The target is a YorP family protein from the Bacillaceae. The site is a helical surface where the nonpolar target residues Leu107, Val110 and Ile111 lie among polar and charged ones, including Gln100, Asp114, Asp115 and Arg118.

Target sequence: MRVWIYGVGEKLIVNKKAKRYLPNAVDKEVRVIEQLTNGSFDYLVVDNVGNEYRVREVELDRLGDSTMTNNTERHKQLIEEIHNTYKIKNADYGNSFGDQFEEHGLLSAVIRLDDKMRRLKTLSKQEAQVKDESIRDTVLDLANYAIMTVMELDKQIKQ

The binder is a nanobody, numbered sequentially, with binding loops called CDR1, CDR2 and CDR3.

Starting sequence: QVQLQESGGGLVQAGGSLRLSCTYSGQTSGIRAMGWFRQAPGKERETVATILWFTGITQYADAVKGRFTISRDNAKDTVYLEMNSLKPEDTAVYYCASISLDPGDLLEFNWGQGTQVTVSS

Co-folded model of the target and the binder:
Amino acid sequence: MRVWIYGVGEKLIVNKKAKRYLPNAVDKEVRVIEQLTNGSFDYLVVDNVGNEYRVREVELDRLGDSTMTNNTERHKQLIEEIHNTYKIKNADYGNSFGDQFEEHGLLSAVIRLDDKMRRLKTLSKQEAQVKDESIRDTVLDLANYAIMTVMELDKQIKQ
Amino acid sequence: QVQLQESGGGLVQAGGSLRLSCTYSGQTSGIRAMGWFRQAPGKERETVATILWFTGITQYADAVKGRFTISRDNAKDTVYLEMNSLKPEDTAVYYCASISLDPGDLLEFNWGQGTQVTVSS
Repeated sequence: MRVWIYGVGEKLIVNKKAKRYLPNAVDKEVRVIEQLTNGSFDYLVVDNVGNEYRVREVELDRLGDSTMTNNTERHKQLIEEIHNTYKIKNADYGNSFGDQFEEHGLLSAVIRLDDKMRRLKTLSKQEAQVKDESIRDTVLDLANYAIMTVMELDKQIKQ
Repeated sequence: QVQLQESGGGLVQAGGSLRLSCTYSGQTSGIRAMGWFRQAPGKERETVATILWFTGITQYADAVKGRFTISRDNAKDTVYLEMNSLKPEDTAVYYCASISLDPGDLLEFNWGQGTQVTVSS
């Protein structure tokens, strides 16, 4: 599943991670002209003289950006991804997490968090088969259940 | 499926001790936690102690902390509840349960039949 951070028309800088295969593009200002859906590259970009490059997302920085700004935006994008996953699950299963938290308290949340942590420990001892996405998905599930746990704890305070 | 058999209940004087056993058998691959629960007459069933299946981390109800200990012996396929300094308020039917997750990540409880503990004054 491909998620693009940068939009068409956005102006960016090609960073040094592209040095190995695009050494003449490093440090150039470019503009996104296409978000790529297939293959190993994420964007088609163009420089100010019309040269086009295929780049991966990690090879681009925002204009005037610092490492801290990139990390802040990346963190925000992951929070939005978690929220979208929550919306889908809530539509499919309703508030079952909250119902079991009301009935069983923190125990219900601890069991779910432990299950995801156990799965992560198992995956860390084995090489990922075709994709590393099962580790990523497991960590995102863990984060979502932690957020949902705080949501339930906050209801008890506002009672 | 998982079968649970409680034992070790009985009559005991206040201040006494008792050890409950819950022997589990059958397909245990889905278990995430086991625990002891109790129900006094006219009251709802309440959590007494739980033990996470893979880590062994334990949790206790406030009313039993320092007096009760949950443990698991993998060689005997048994979870224990050691109850010390028993009080009349501990009188209840004690249930062993295994806790699993269904495909929707909802808790599923599998209950034993229970064993009576009576603590006399």

All structures and binding outcomes here are computed, not measured. Each variant is built on and compared with the parent, the best design up to that point.

Does methionine in place of the binder's Ala33 reduce the predicted hold on the target?

Result: Yes, the predicted hold is reduced. In the parent, this CDR1 alanine rests against target Ile111. The variant cannot be placed reliably on the target, so its contacts are unknown, but the longer side chain may simply not fit. Alanine stays.

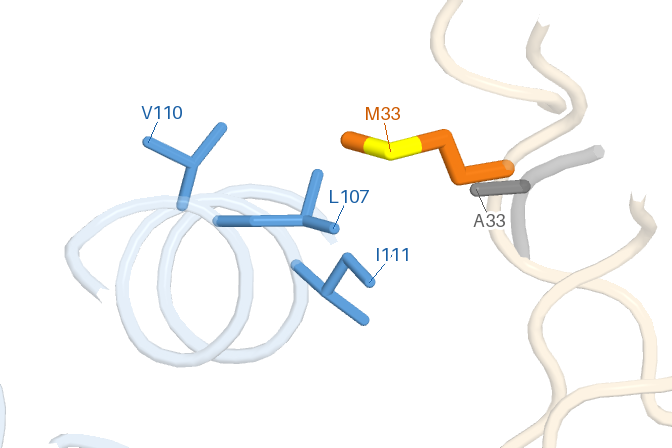
Methionine in place of binder Ala33 near target Leu107, Val110 and Ile111, with the old side chain gray, the new one orange and target residues blue. In every panel, a dashed line is a polar contact in that particular model; the text counts only contacts that most of the models share.

Is predicted binding enhanced by glycine in place of the binder's Asp105?

Result: No, it is essentially unaltered, and the parent stands. This CDR3 aspartate forms a salt bridge with target Lys116 and a hydrogen bond with target Tyr145. Glycine loses both but keeps the backbone hydrogen bond to target Arg112. It also removes a negative charge near target Asp115, which may offset the loss.

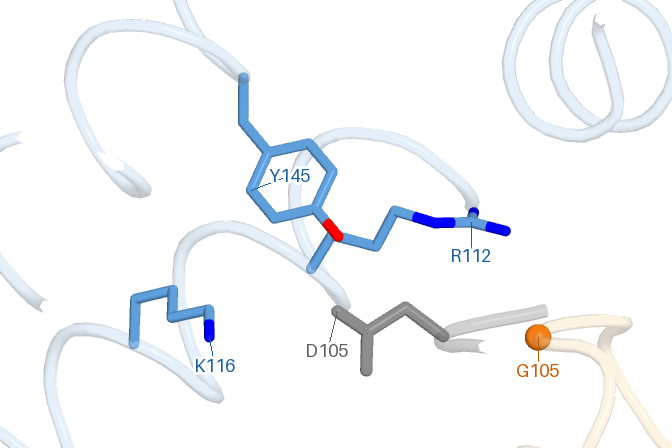
Glycine in place of binder Asp105, with target Arg112, Lys116 and Tyr145.

With isoleucine in place of the binder's Leu106, is the modelled hold any different?

Result: Not really; the prediction is much as before. Both side chains lie against target Ser96, so this CDR3 position seems indifferent to where the side chain branches. Leucine is retained.

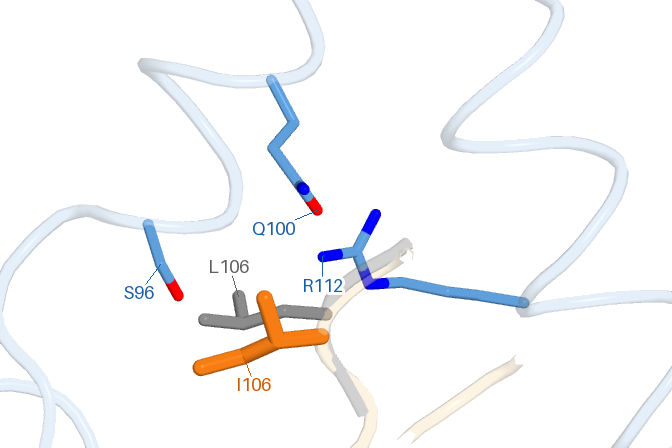
Isoleucine in place of binder Leu106, with target Ser96, Gln100 and Arg112.

Does serine in place of the binder's Ile99 help, hurt or make no difference?

Result: It hurts predicted binding and is dropped. Ile99, in CDR3, makes a nonpolar contact with target Ile111, and the variant has no dependable docked structure. A small, polar serine is probably a poor partner for that greasy side chain.

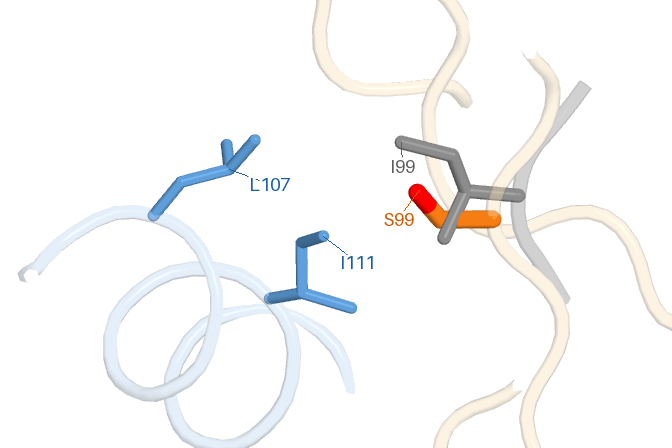
Serine in place of binder Ile99, with target Leu107 and Ile111.

Isoleucine in place of the binder's Leu107: keep or toss?

Result: Either would do, since predicted binding is about the same; leucine stays. Both CDR3 residues contact target Gln100, Ser108 and Ile111 and hydrogen-bond to Gln100 through the backbone. Neighbouring contacts with target Ser96 and Tyr145 loosen at no evident cost.

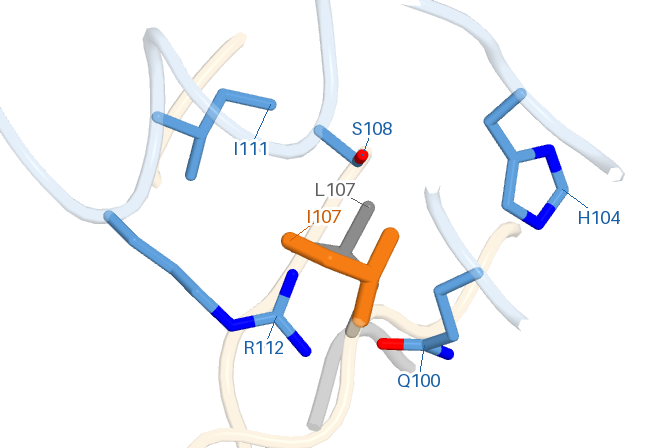
Isoleucine in place of binder Leu107, with target Gln100, His104, Ser108, Ile111 and Arg112.

What does serine in place of the binder's Thr55 do to the interaction?

Result: It tightens the predicted interaction, and this variant becomes the parent. Either residue at this CDR2 position only grazes target Asp114, and binder Leu106 slips off target Ser96. The contacts do not account for the gain.

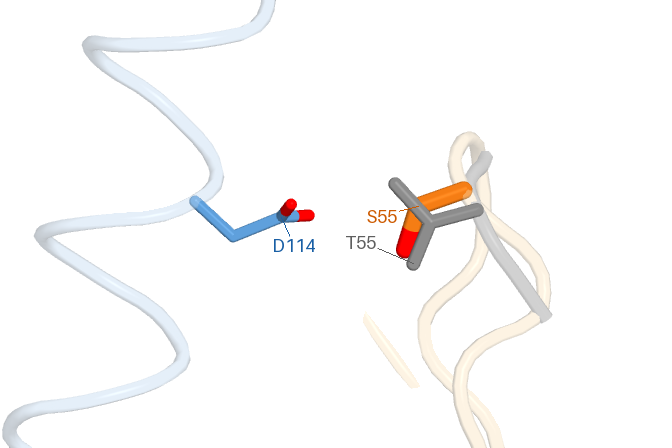
Serine in place of binder Thr55, with target Asp114.

Do leucine in place of the binder's Phe54 and isoleucine in place of its Phe109 reduce the predicted hold?

Result: Yes, the predicted hold is greatly reduced, and both are discarded. In the parent, Phe54 in CDR2 lies against target Arg118, and Phe109 in CDR3 against target His104. The variant yields no trustworthy pose. Flat rings stack well on arginine and histidine, so losing them may matter, though the blame cannot be divided.

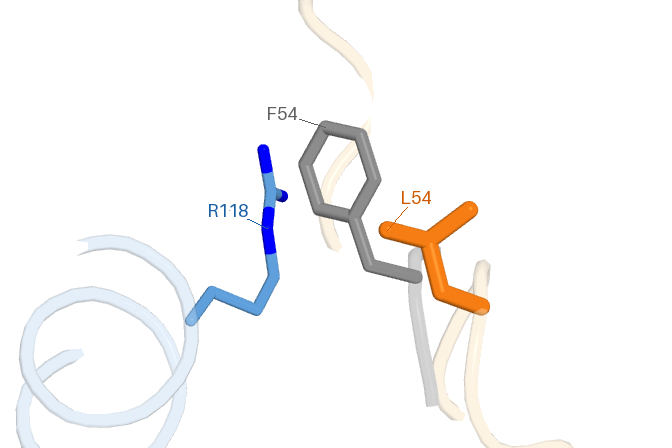
Leucine in place of binder Phe54, with target Arg118.

Is predicted binding enhanced by tyrosine in place of both Leu107 and Phe109 of the binder?

Result: No, it is sharply diminished, and the parent stands. These residues normally cover target Gln100, His104, Ser108 and Ile111, but the variant's placement is too uncertain to read. Added bulk or buried hydroxyl groups could be responsible, at either position.

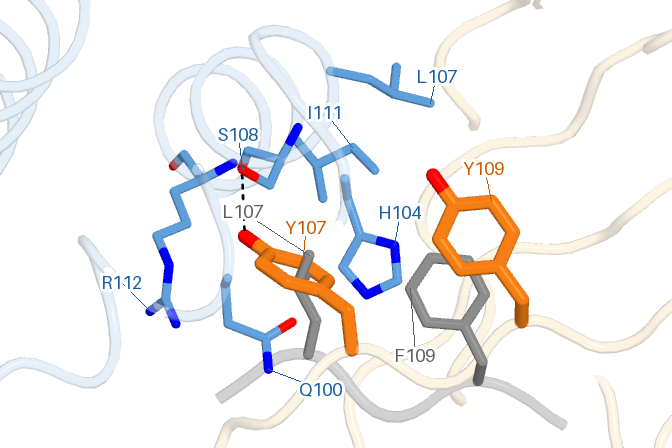
Tyrosine in place of binder Leu107 and Phe109, with target Gln100, His104, Leu107, Ser108, Ile111 and Arg112.

If we swap in histidine in place of the binder's Phe54, does the modelled hold change?

Result: Not really; the prediction is similar, and phenylalanine stays. Histidine rests on target Arg118 just as phenylalanine does, which suggests that a smaller, more polar ring can serve here.

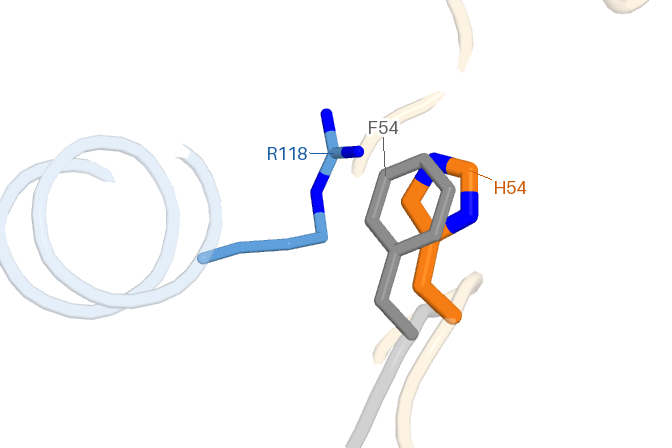
Histidine in place of binder Phe54, with target Arg118.

How do serine in place of the binder's Arg32 and phenylalanine in place of its Leu107 rate together?

Result: They hurt predicted binding, so neither is kept. In CDR1, serine trades arginine's salt bridge with target Asp115 for a hydrogen bond. Phenylalanine keeps leucine's contacts and also reaches target His104 and Leu107, while binder Asp105 loses its salt bridge with target Lys116. The weaker charge pairing may outweigh the added packing, but neither mutation is tested alone.

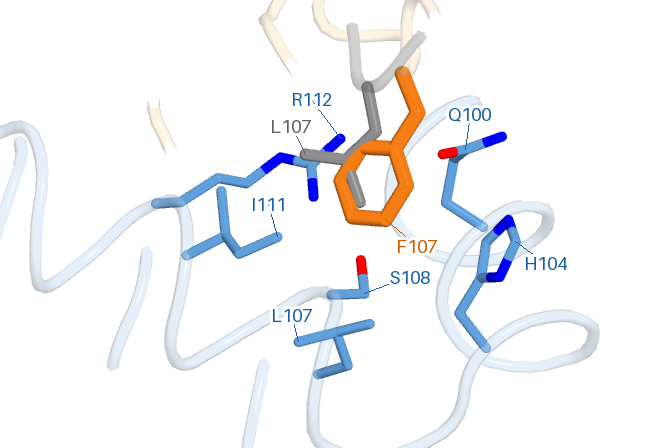
Phenylalanine in place of binder Leu107, with target Gln100, His104, Leu107, Ser108, Ile111 and Arg112.

Should we keep or toss tryptophan in place of the binder's Leu52?

Result: Toss; predicted binding worsens. This CDR2 leucine sits against target Val110 and Asp114. Tryptophan touches both and extends to target Ile111, but binder Ala33 loses its own contact with Ile111. The large ring may crowd a patch that is already well filled.

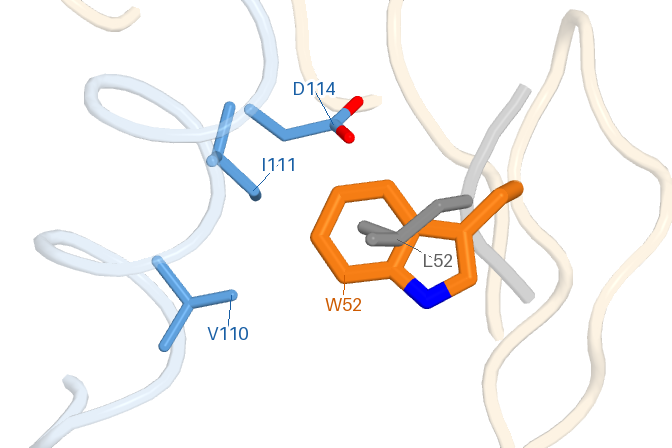
Tryptophan in place of binder Leu52, with target Val110, Ile111 and Asp114.

What do glutamine in place of the binder's Ser55 and alanine in place of its Leu106 do to the interaction?

Result: Nothing notable; the predicted interaction holds, and the parent is unchanged. Glutamine hydrogen-bonds to target Asp114, which serine only brushes. Alanine, like leucine in this parent, scarcely reaches target Ser96, Gln100 and Arg112. Both positions may be tolerant, or their effects may cancel.

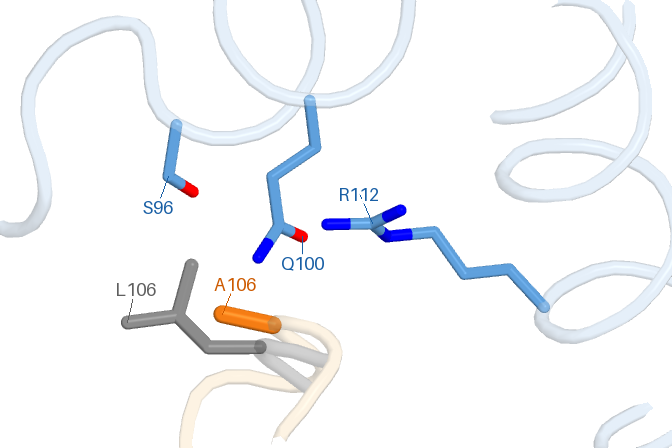
Alanine in place of binder Leu106, with target Ser96, Gln100 and Arg112.

Does proline in place of the binder's Ile99 reduce the predicted hold?

Result: Yes, the predicted hold is reduced, and isoleucine stays. Proline still touches target Ile111, but binder Leu101 no longer does. Like serine, proline is smaller than isoleucine and may cover this spot less well, and its rigid backbone could also reshape CDR3.

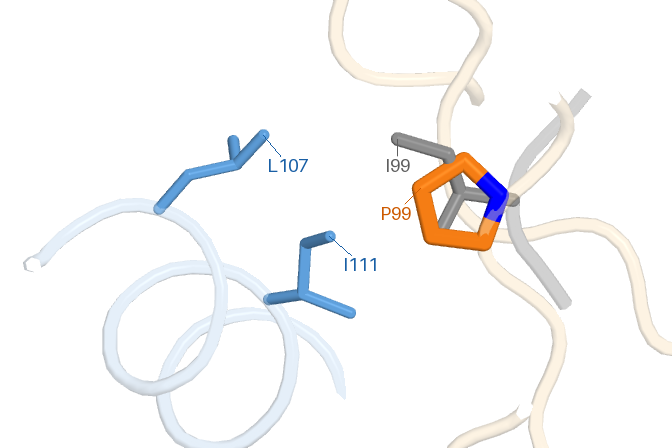
Proline in place of binder Ile99, with target Leu107 and Ile111.

Is predicted binding enhanced by tryptophan in place of the binder's Asp105?

Result: No, it is essentially unaltered, so aspartate remains. Tryptophan gives up the polar bonds to target Arg112, Lys116 and Tyr145, and instead spreads over a patch that includes target Tyr93, Phe97, Tyr145 and Met148. Broad packing appears merely to replace the lost bonds.

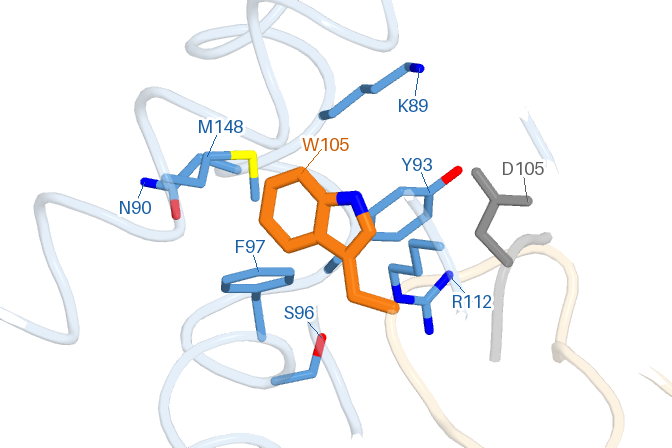
Tryptophan in place of binder Asp105, with the old binder laid onto the new pose, beside target Lys89, Asn90, Tyr93, Ser96, Phe97, Arg112 and Met148.

With arginine in place of the binder's Gly104, is the modelled hold any different?

Result: Yes, it is predicted to hold on better, and this variant becomes the parent. The CDR3 glycine has no consistent contact, whereas arginine lies against target Tyr93, and binder Leu106 returns to target Ser96. Arginine's flat, charged tip suits an aromatic ring, so the gain plausibly comes from that new contact.

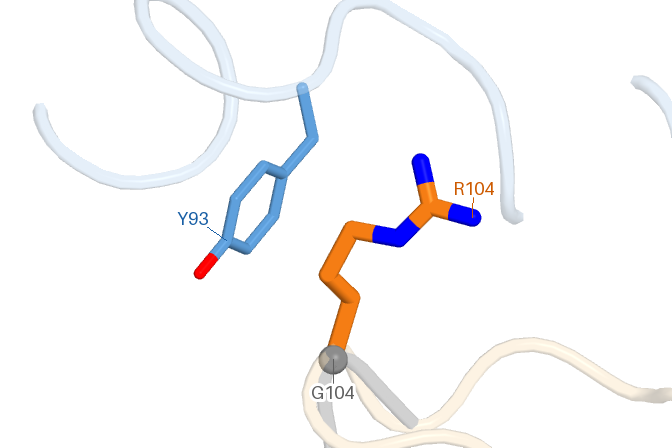
Arginine in place of binder Gly104, with target Tyr93.

Is threonine in place of the binder's Leu107 helpful, harmful or neutral?

Result: It is harmful to predicted binding and is set aside. Threonine keeps the backbone hydrogen bond to target Gln100 and adds another through its side chain, but loses leucine's packing on target Gln100, Ser108 and Ile111. Since isoleucine is tolerated, nonpolar bulk seems to matter more here than an extra hydrogen bond.

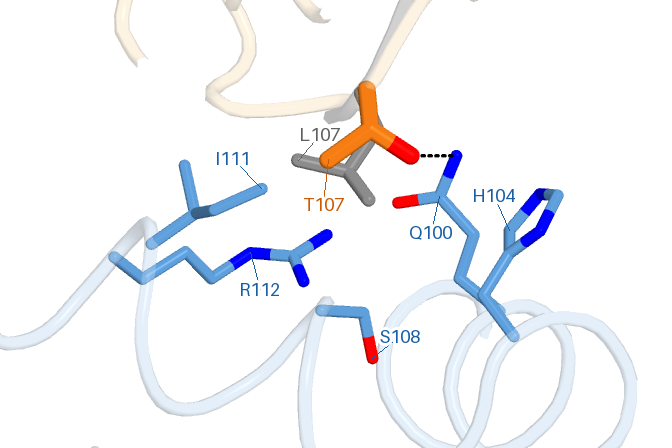
Threonine in place of binder Leu107, with target Gln100, His104, Ser108, Ile111 and Arg112.

Alanine in place of both Thr50 and Trp53 of the binder: keep or toss?

Result: Keep; predicted binding improves, and both mutations go forward. Ala50 touches target Leu107, as threonine does. Trp53 has no lasting target contact, and Ala53 only skims target Asp114. Nearby, binder Leu52 gains target Ile111, and binder Phe54 now packs against target Asp114 and bonds to it through the backbone. Smaller side chains may let CDR2 settle closer, though neither mutation can be credited alone.

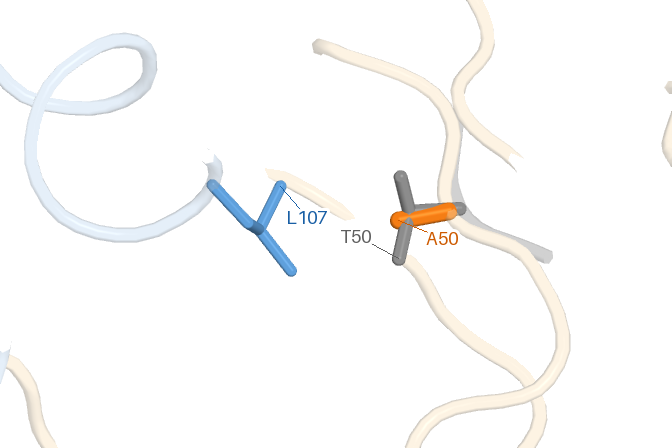
Alanine in place of binder Thr50, with target Leu107.

This last variant is the best overall, carrying Ala50, Ala53, Ser55 and Arg104. Its predicted binding is far better than the starting design's, although the modelled interface is only moderately confident.

Final sequence: QVQLQESGGGLVQAGGSLRLSCTYSGQTSGIRAMGWFRQAPGKERETVAAILAFSGITQYADAVKGRFTISRDNAKDTVYLEMNSLKPEDTAVYYCASISLDPRDLLEFNWGQGTQVTVSS

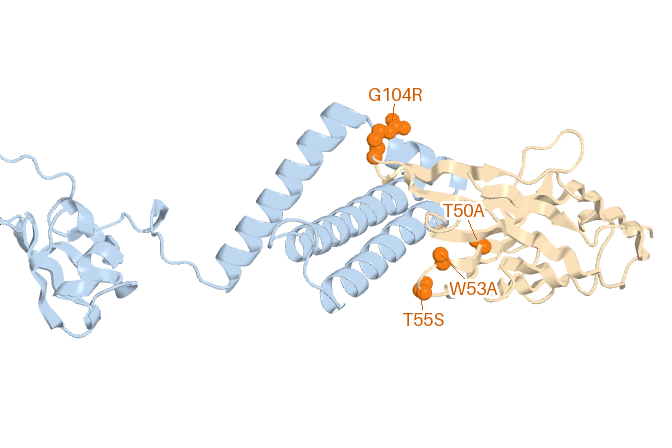
The whole final complex, with the target pale blue, the binder pale orange and side chains that differ from the start as orange spheres.

The predictions favor a closely fitted nonpolar cover for target Ile111 and its neighbours: a small alanine at binder position 33, leucine at 52, isoleucine at 99, and leucine or isoleucine at 107. Around that core, they favor arginine at binder 104 against target Tyr93, serine over threonine at 55, and alanines at 50 and 53 as a pair. Rings at binder 54 and 109, facing target Arg118 and His104, and binder Arg32, paired with target Asp115, look worth preserving, although their losses appear only in double mutants. Binder positions 105 and 106 are more forgiving.

The predictions argue against adding bulk at binder 33 or 52, serine or proline at 99, threonine at 107, and paired tyrosines at 107 and 109. On this target, they favor keeping the nonpolar core snug and adding contact at its edge.